Designing a minibinder against a Paenibacillus DUF1643 protein

Our target is a DUF1643 domain-containing protein from Paenibacillus, or possibly one domain of it.

Here is its sequence: MVYTEEKIIESTAVMADNYQYRYRLTRIWDRKKEVVGVIMLNPSKANSLKTDNTIMNLTNYLIEKGYGGVDIVNMYAYMCRDPKKLKHRDQSFEALNNDYITQVADKRNIFIIAWRHKENIRRKREIENLLLPYASKLRCFEDNEGKSPRHPLHISDKWKIVPYSFRFRK

We start from this 74-residue minibinder: MSDMTEEELEELILEVWAMQRVAAKAYLKLEDKIQASGGKGSEADRQMLKAIREEIRELVDLSNEIVDEIERLQ

Computed backbone of the complex, before any changes:
Amino acid sequence: MVYTEEKIIESTAVMADNYQYRYRLTRIWDRKKEVVGVIMLNPSKANSLKTDNTIMNLTNYLIEKGYGGVDIVNMYAYMCRDPKKLKHRDQSFEALNNDYITQVADKRNIFIIAWRHKENIRRKREIENLLLPYASKLRCFEDNEGKSPRHPLHISDKWKIVPYSFRFRK
Amino acid sequence: MSDMTEEELEELILEVWAMQRVAAKAYLKLEDKIQASGGKGSEADRQMLKAIREEIRELVDLSNEIVDEIERLQ
Repeated sequence: MVYTEEKIIESTAVMADNYQYRYRLTRIWDRKKEVVGVIMLNPSKANSLKTDNTIMNLTNYLIEKGYGGVDIVNMYAYMCRDPKKLKHRDQSFEALNNDYITQVADKRNIFIIAWRHKENIRRKREIENLLLPYASKLRCFEDNEGKSPRHPLHISDKWKIVPYSFRFRK
Repeated sequence: MSDMTEEELEELILEVWAMQRVAAKAYLKLEDKIQASGGKGSEADRQMLKAIREEIRELVDLSNEIVDEIERLQ
């Protein structure tokens, strides 16, 4: 039997300063299913329409796990491929990012910490402070070797979503 | 700041981060007001947006200074 299936992905992006900052990227493919929040390092290529390998792999993983969308925020809002270029950002626009982090953590029932162990510890401490009211919602990716938190660039169907405990020293 | 203990600096950084969030919310609220009026802010509105952004930059600089001092004490 030959048949046609149609699906719609609704995508929105919150941008500022001539598209130099992306605060939030939301993609919903099934409104009947749960949408999860995810925080990663920084935006690079993807916008409301254009995708990248990380978002593609994350989306496929979440579809397989039965979720209906993803609500993406980042440690940094400044659009760059190379994190070493974050020093060029205007802090007055960058600092607006925190509001979007808390909005997604508040709105979603699951909020996945998807940064790497090596990412800037000062920024992680600040974000964990922001997330204190949402501690029960926090999750992360655990890979096949039991390492967590993991960034989803190489996510596979065997990775797990597990509880995340605050890891800053204070 | 050189007289503060690490514990005192840890408390101070939390307050400075809270001030940053208040300033960011004020900025976004004024932007929303301007958008609600058709995207044409008065010159006073635009000067206020600029002033809030300068405050945010100063608060970020202060937080970086505090974190640098915490790290020096460790």

The site is mostly helical. One stretch of the target runs from D90, in a loop, to T102, with hydrophobic F93, L96 and Y100 among polar neighbors. Another presents R122, R125, E126, N129 and L130. The binder lays two helices across them.

Every structure and outcome we discuss is computed, with nothing measured at the bench. Mutations are always in the binder, and each design is built on the best so far, the baseline.

We begin with R53->F + E65->R + V67->F. With these mutations, the starting design is predicted to be outperformed. Binder R53 forms a salt bridge with target D90. The phenylalanine gives that up, but lies against target D90, S92 and F93, with a backbone hydrogen bond to S92. Binder F67 reaches target R125 as well as R122, while position 65 has no steady contact before or after. The aromatic rings plausibly cover more surface, though we cannot divide the credit. All three mutations enter the baseline.

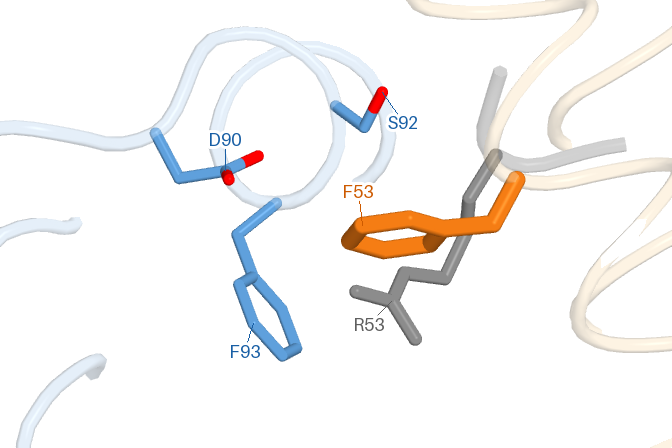
R53->F beside target D90, S92 and F93, with the old side chain gray, the new one orange and target residues blue. Throughout, dashed lines are the polar contacts of just the one model drawn; the text follows the consensus of the predictions, so the two can differ.

Next comes N64->D, which in the modelled complex binds about as favorably as the baseline. The asparagine hydrogen-bonds to target Q91 and R122, whereas the aspartate has only a salt bridge with R122. Binder D68 and E71 already pair with that arginine, so another acid may add little. We keep N64.

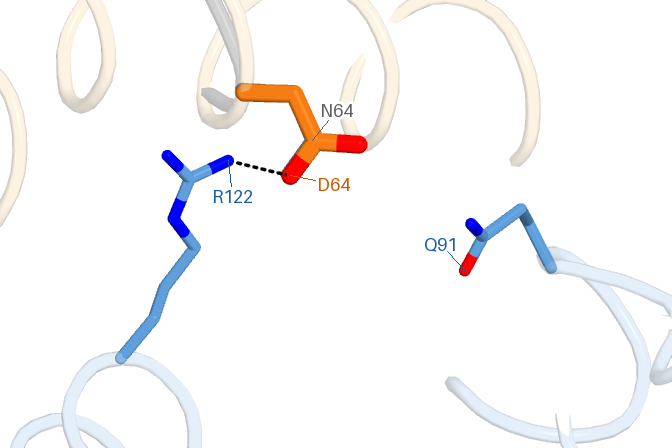
N64->D with target Q91 and R122.

For L28->Y + F67->L + D68->S, predicted affinity is similar to the baseline's. Binder Y28 retains the leucine's contacts with target L96 and Y100, loses D99, and hydrogen-bonds to the backbone of L96. Binder L67 touches target R122 but no longer R125, and S68 turns a salt bridge with R122 into a hydrogen bond. Binder R21 also gains a salt bridge with target D99. Gains and losses may cancel, and the baseline stands.

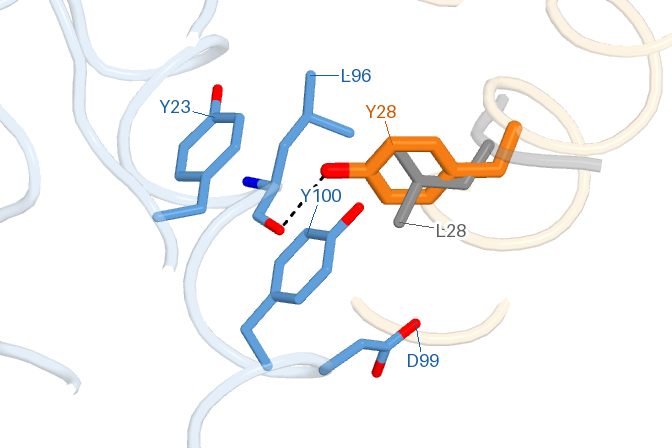
L28->Y with target Y23, L96, D99 and Y100.

As a result of M19->Q, the binder gains predicted affinity. Neither side chain makes steady contact with the target. Elsewhere, binder F53 now reaches target L96, and binder N64 loses its hydrogen bond to target R122. A subtle shift in fit is possible, but the contacts do not really explain the gain. Q19 joins the baseline.

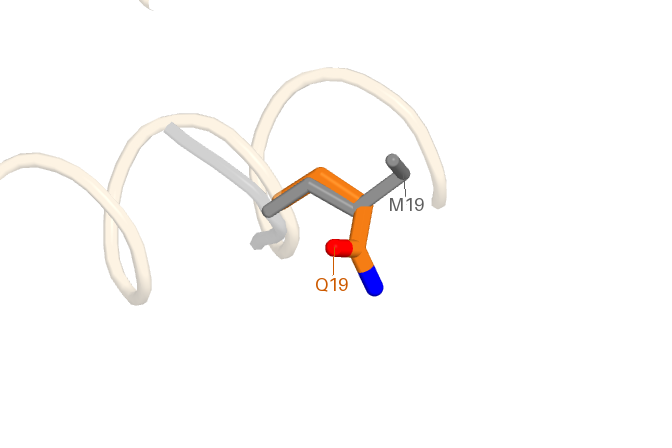
M19->Q, with no target residue near enough to draw.

If we make A24->L + L28->Y + F67->Y, the baseline is expected to be the far better binder. The variant cannot be placed reliably on the target, so we have no new contacts to read. In the baseline, binder A24 and L28 both rest against target L96, and enlarging both could crowd it. Y28 was tolerated in other company, which turns suspicion toward L24 or Y67 without settling the matter. We discard the set.

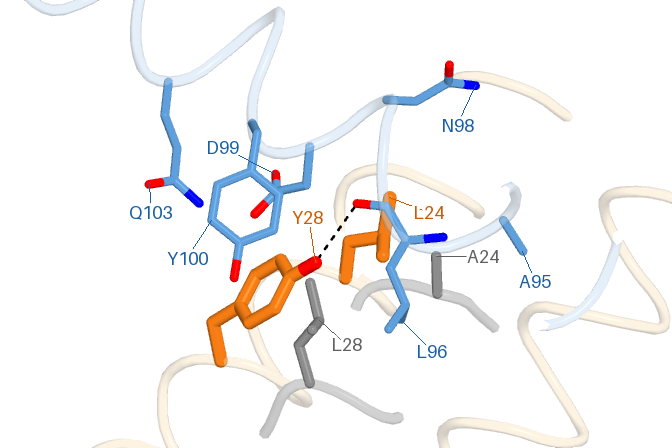
L28->Y and A24->L with target A95, L96, N98, D99, Y100 and Q103.

With L14->Q, the modelled complex is less favorable than the baseline. The leucine only grazes target N129, and the glutamine hydrogen-bonds to it. However, binder F53 loses its contact with target L96, and binder R57 its packing against target S92. An exposed hydrogen bond competes with water, so it may be too little compensation. L14 stays.

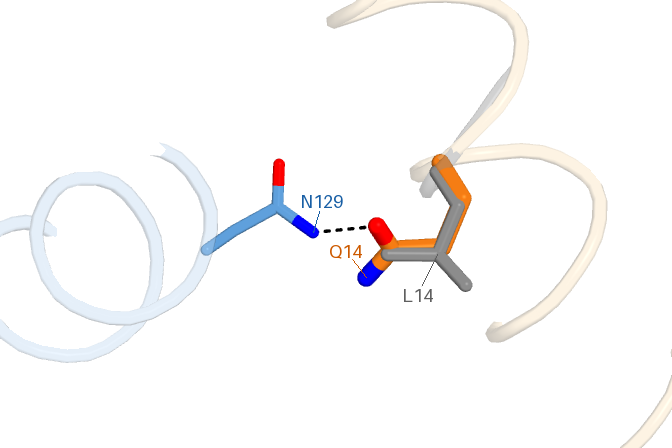
L14->Q beside target N129.

Now take W17->N + R21->F + D68->A, where predicted affinity is far lower. The tryptophan spreads across target R125, E126 and N129, while the small asparagine just brushes E126. Binder F21 meets target N98, D99 and T102 in place of L130, and A68 gives up the salt bridge with target R122. The bridge from binder E10 to target R125 goes too. Losing the broad ring probably matters, but several supports vanish together. Nothing is carried forward.

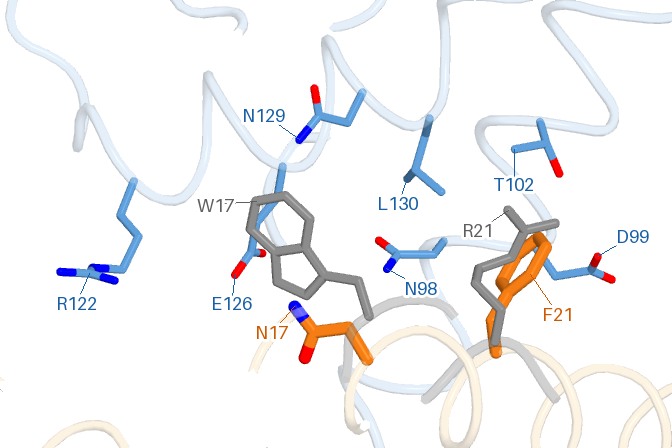
R21->F and W17->N with target N98, D99, T102, R122, E126, N129 and L130.

Through E11->R + R21->M + D61->A, predicted affinity is neither appreciably gained nor lost. Binder position 11 has no steady contact either way, and position 61 sheds only a marginal touch on target Q91. Binder M21 settles against target N98 and D99, leaving the arginine's partner, L130. Arginine therefore seems dispensable at 21, at least in this combination. The baseline is unchanged.

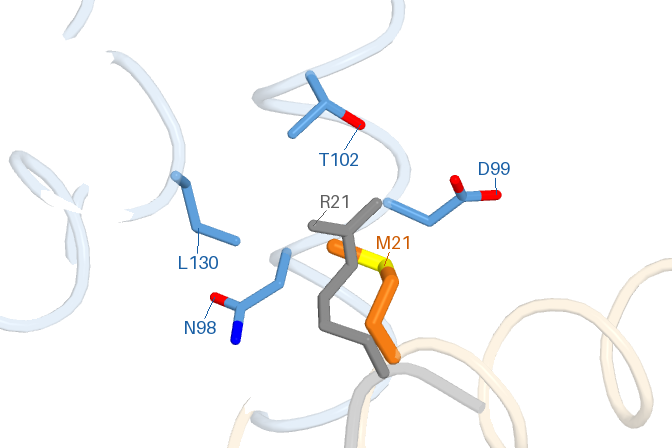
R21->M with target N98, D99, T102 and L130.

Should we introduce Q20->K + A24->K + F67->M, the baseline is predicted to win by a wide margin. No dependable bound arrangement emerges. In the baseline, binder Q20 skims target E126, A24 sits against target L96, and F67 covers target R122 and R125. A long, charged lysine may fit poorly in the alanine's place, though the other mutations could contribute. We drop all three.

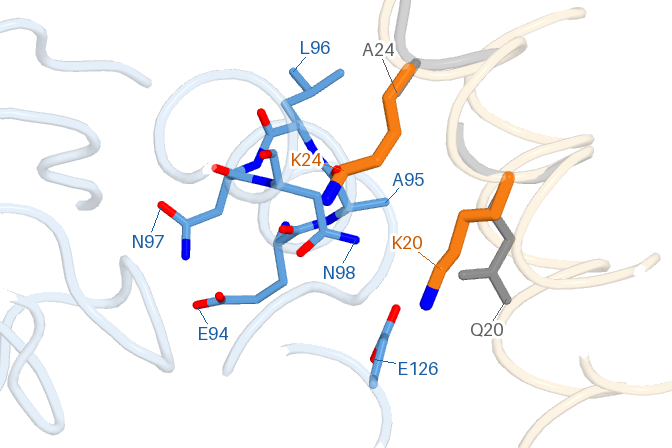
A24->K and Q20->K, with the variant laid onto the earlier design's pose, near target E94, A95, L96, N97, N98 and E126.

In the computed complex, D3->G binds about as well as the baseline. This position lies in a loop at the binder's N-terminus, and neither residue holds a contact with the target. Binder N64 regains its hydrogen bond to target R122, with no evident benefit. We retain D3.

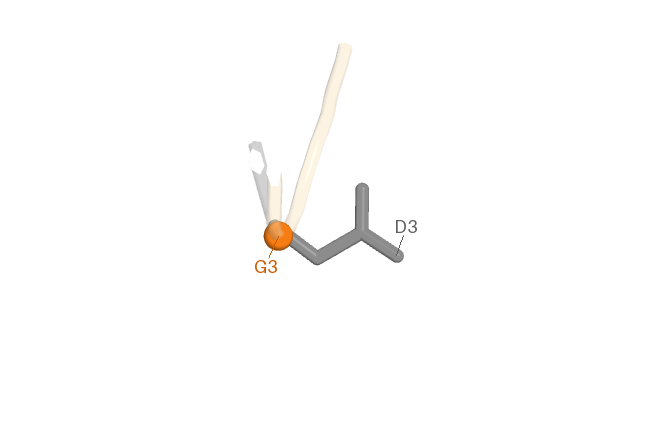
D3->G, with no target residue close enough to show.

The variant W17->M + A24->G + F67->Y has much lower predicted affinity. Of the tryptophan's partners on the target, methionine keeps only E126. Binder G24 makes just glancing contact with target L96 and D99, and glycine tends to destabilize helices. Binder Y67 keeps target R122 and hydrogen-bonds to E126, but leaves R125, while binder K25 loses its salt bridge with target D99. Thinner packing is a likely cause, though no single mutation can be blamed. The baseline holds.

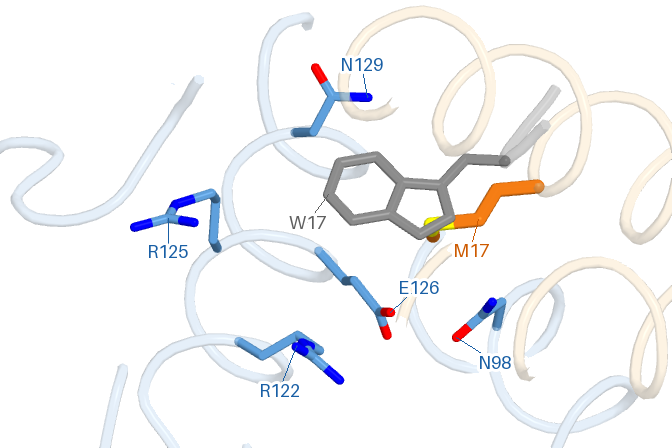
W17->M with target N98, R122, R125, E126 and N129.

As a result of I56->F, a great deal of predicted affinity is lost. The isoleucine rests on target S92, whereas the ring reaches over to A95 and L96. Binder A24 then loses target L96, and binder F53 loses both target F93 and its backbone hydrogen bond to S92. The added bulk appears to displace neighbors that already fit well. I56 remains.

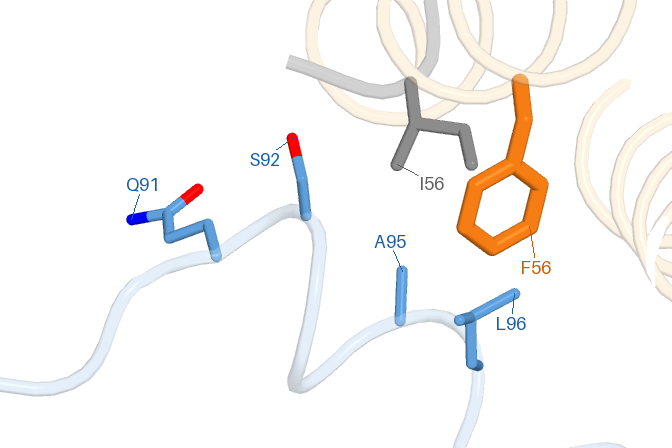
I56->F with target Q91, S92, A95 and L96.

If W17->R goes ahead, the baseline is expected to bind far better. The arginine finds no steady partner, so the tryptophan's contacts with target R125, E126 and N129 all disappear. Binder E10 loses its salt bridge, and even distant binder F53 loosens. Here position 17 changes alone, which supports the inference that its broad ring anchors the interface, in line with the asparagine and methionine designs. We keep W17.

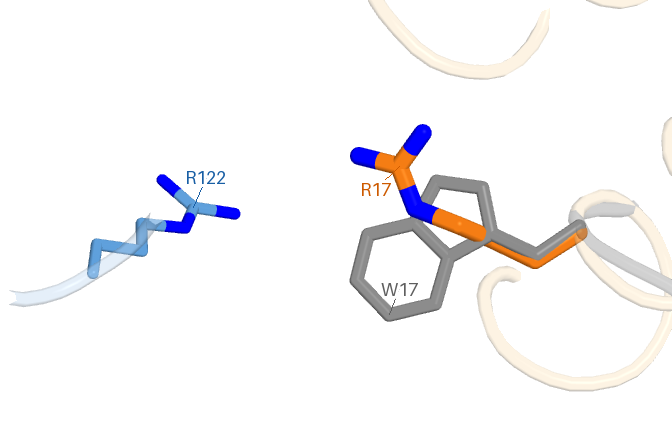
W17->R, with the old binder laid onto the new pose, near target R122.

Modelled with the target, E10->R binds less favorably than the baseline. The glutamate forms a salt bridge with target R125, and the mutation puts a positive charge beside that arginine. Repulsion replacing attraction is the natural reading, and binder F53 and R57 also lose some packing. E10 stays.

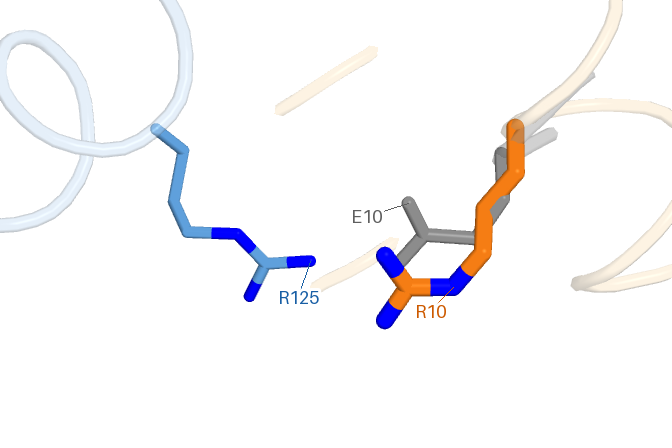
E10->R beside target R125.

For L28->N + R57->Q + E71->T, predicted affinity is far below the baseline's. Binder N28 still touches target Y100 and hydrogen-bonds to D99 and the backbone of L96, but offers less hydrophobic surface than leucine. Binder Q57 loses the salt bridge with target D90 and only brushes S92, and T71 loses the bridge with target R122. The new hydrogen bonds apparently cannot repay these combined losses. We leave these mutations out.

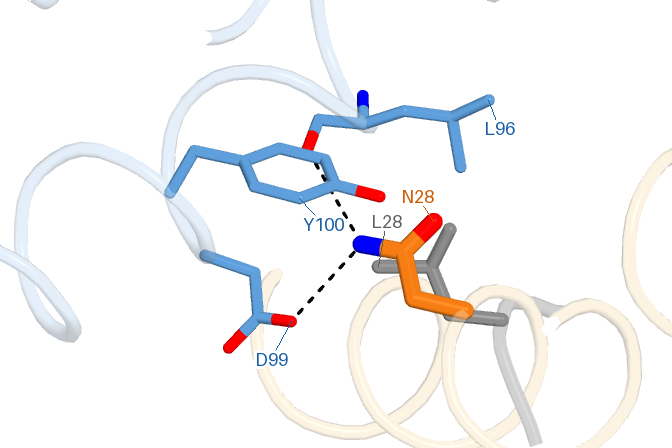
L28->N with target L96, D99 and Y100.

The best design overall carries M19->Q + R53->F + E65->R + V67->F. It is predicted to bind far better than the starting design, with a confidently modelled interface.

Its sequence is: MSDMTEEELEELILEVWAQQRVAAKAYLKLEDKIQASGGKGSEADRQMLKAIFEEIRELVDLSNRIFDEIERLQ

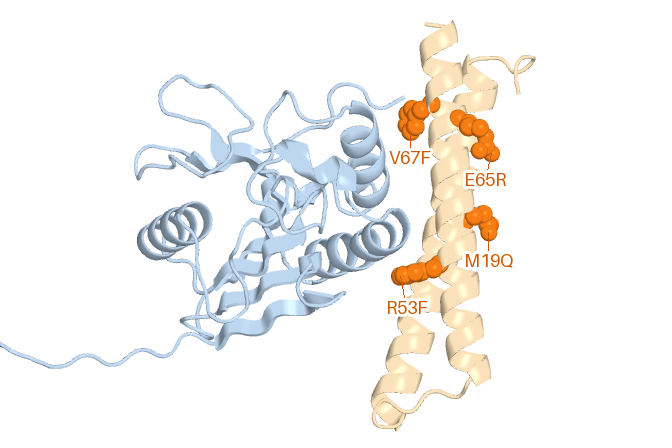
The final complex, target pale blue and binder pale orange, with side chains that differ from the start as orange spheres.

So what does this target want? The predictions favor tryptophan at binder position 17, spanning target R125, E126 and N129. They favor phenylalanine at 53, against target S92, F93 and L96, and at 67, over target R122 and R125, although these arrived together. Around target L96 and S92, they favor a close fit, with alanine at binder position 24, leucine or possibly tyrosine at 28, and isoleucine at 56. Glutamine at 19 also helps, for unclear reasons.

Around that packing, the favored design matches charges: binder E10 with target R125, binder D68 and E71 with target R122, binder K25 with target D99, and binder R57 with target D90. Only E10 is tested alone.

The predictions argue against replacing binder W17, adding bulk at 56, putting positive charge at 10 and, less certainly, resizing 24. They also give little reason to trade hydrophobic side chains at 14 or 28 for small or polar ones just to gain a hydrogen bond.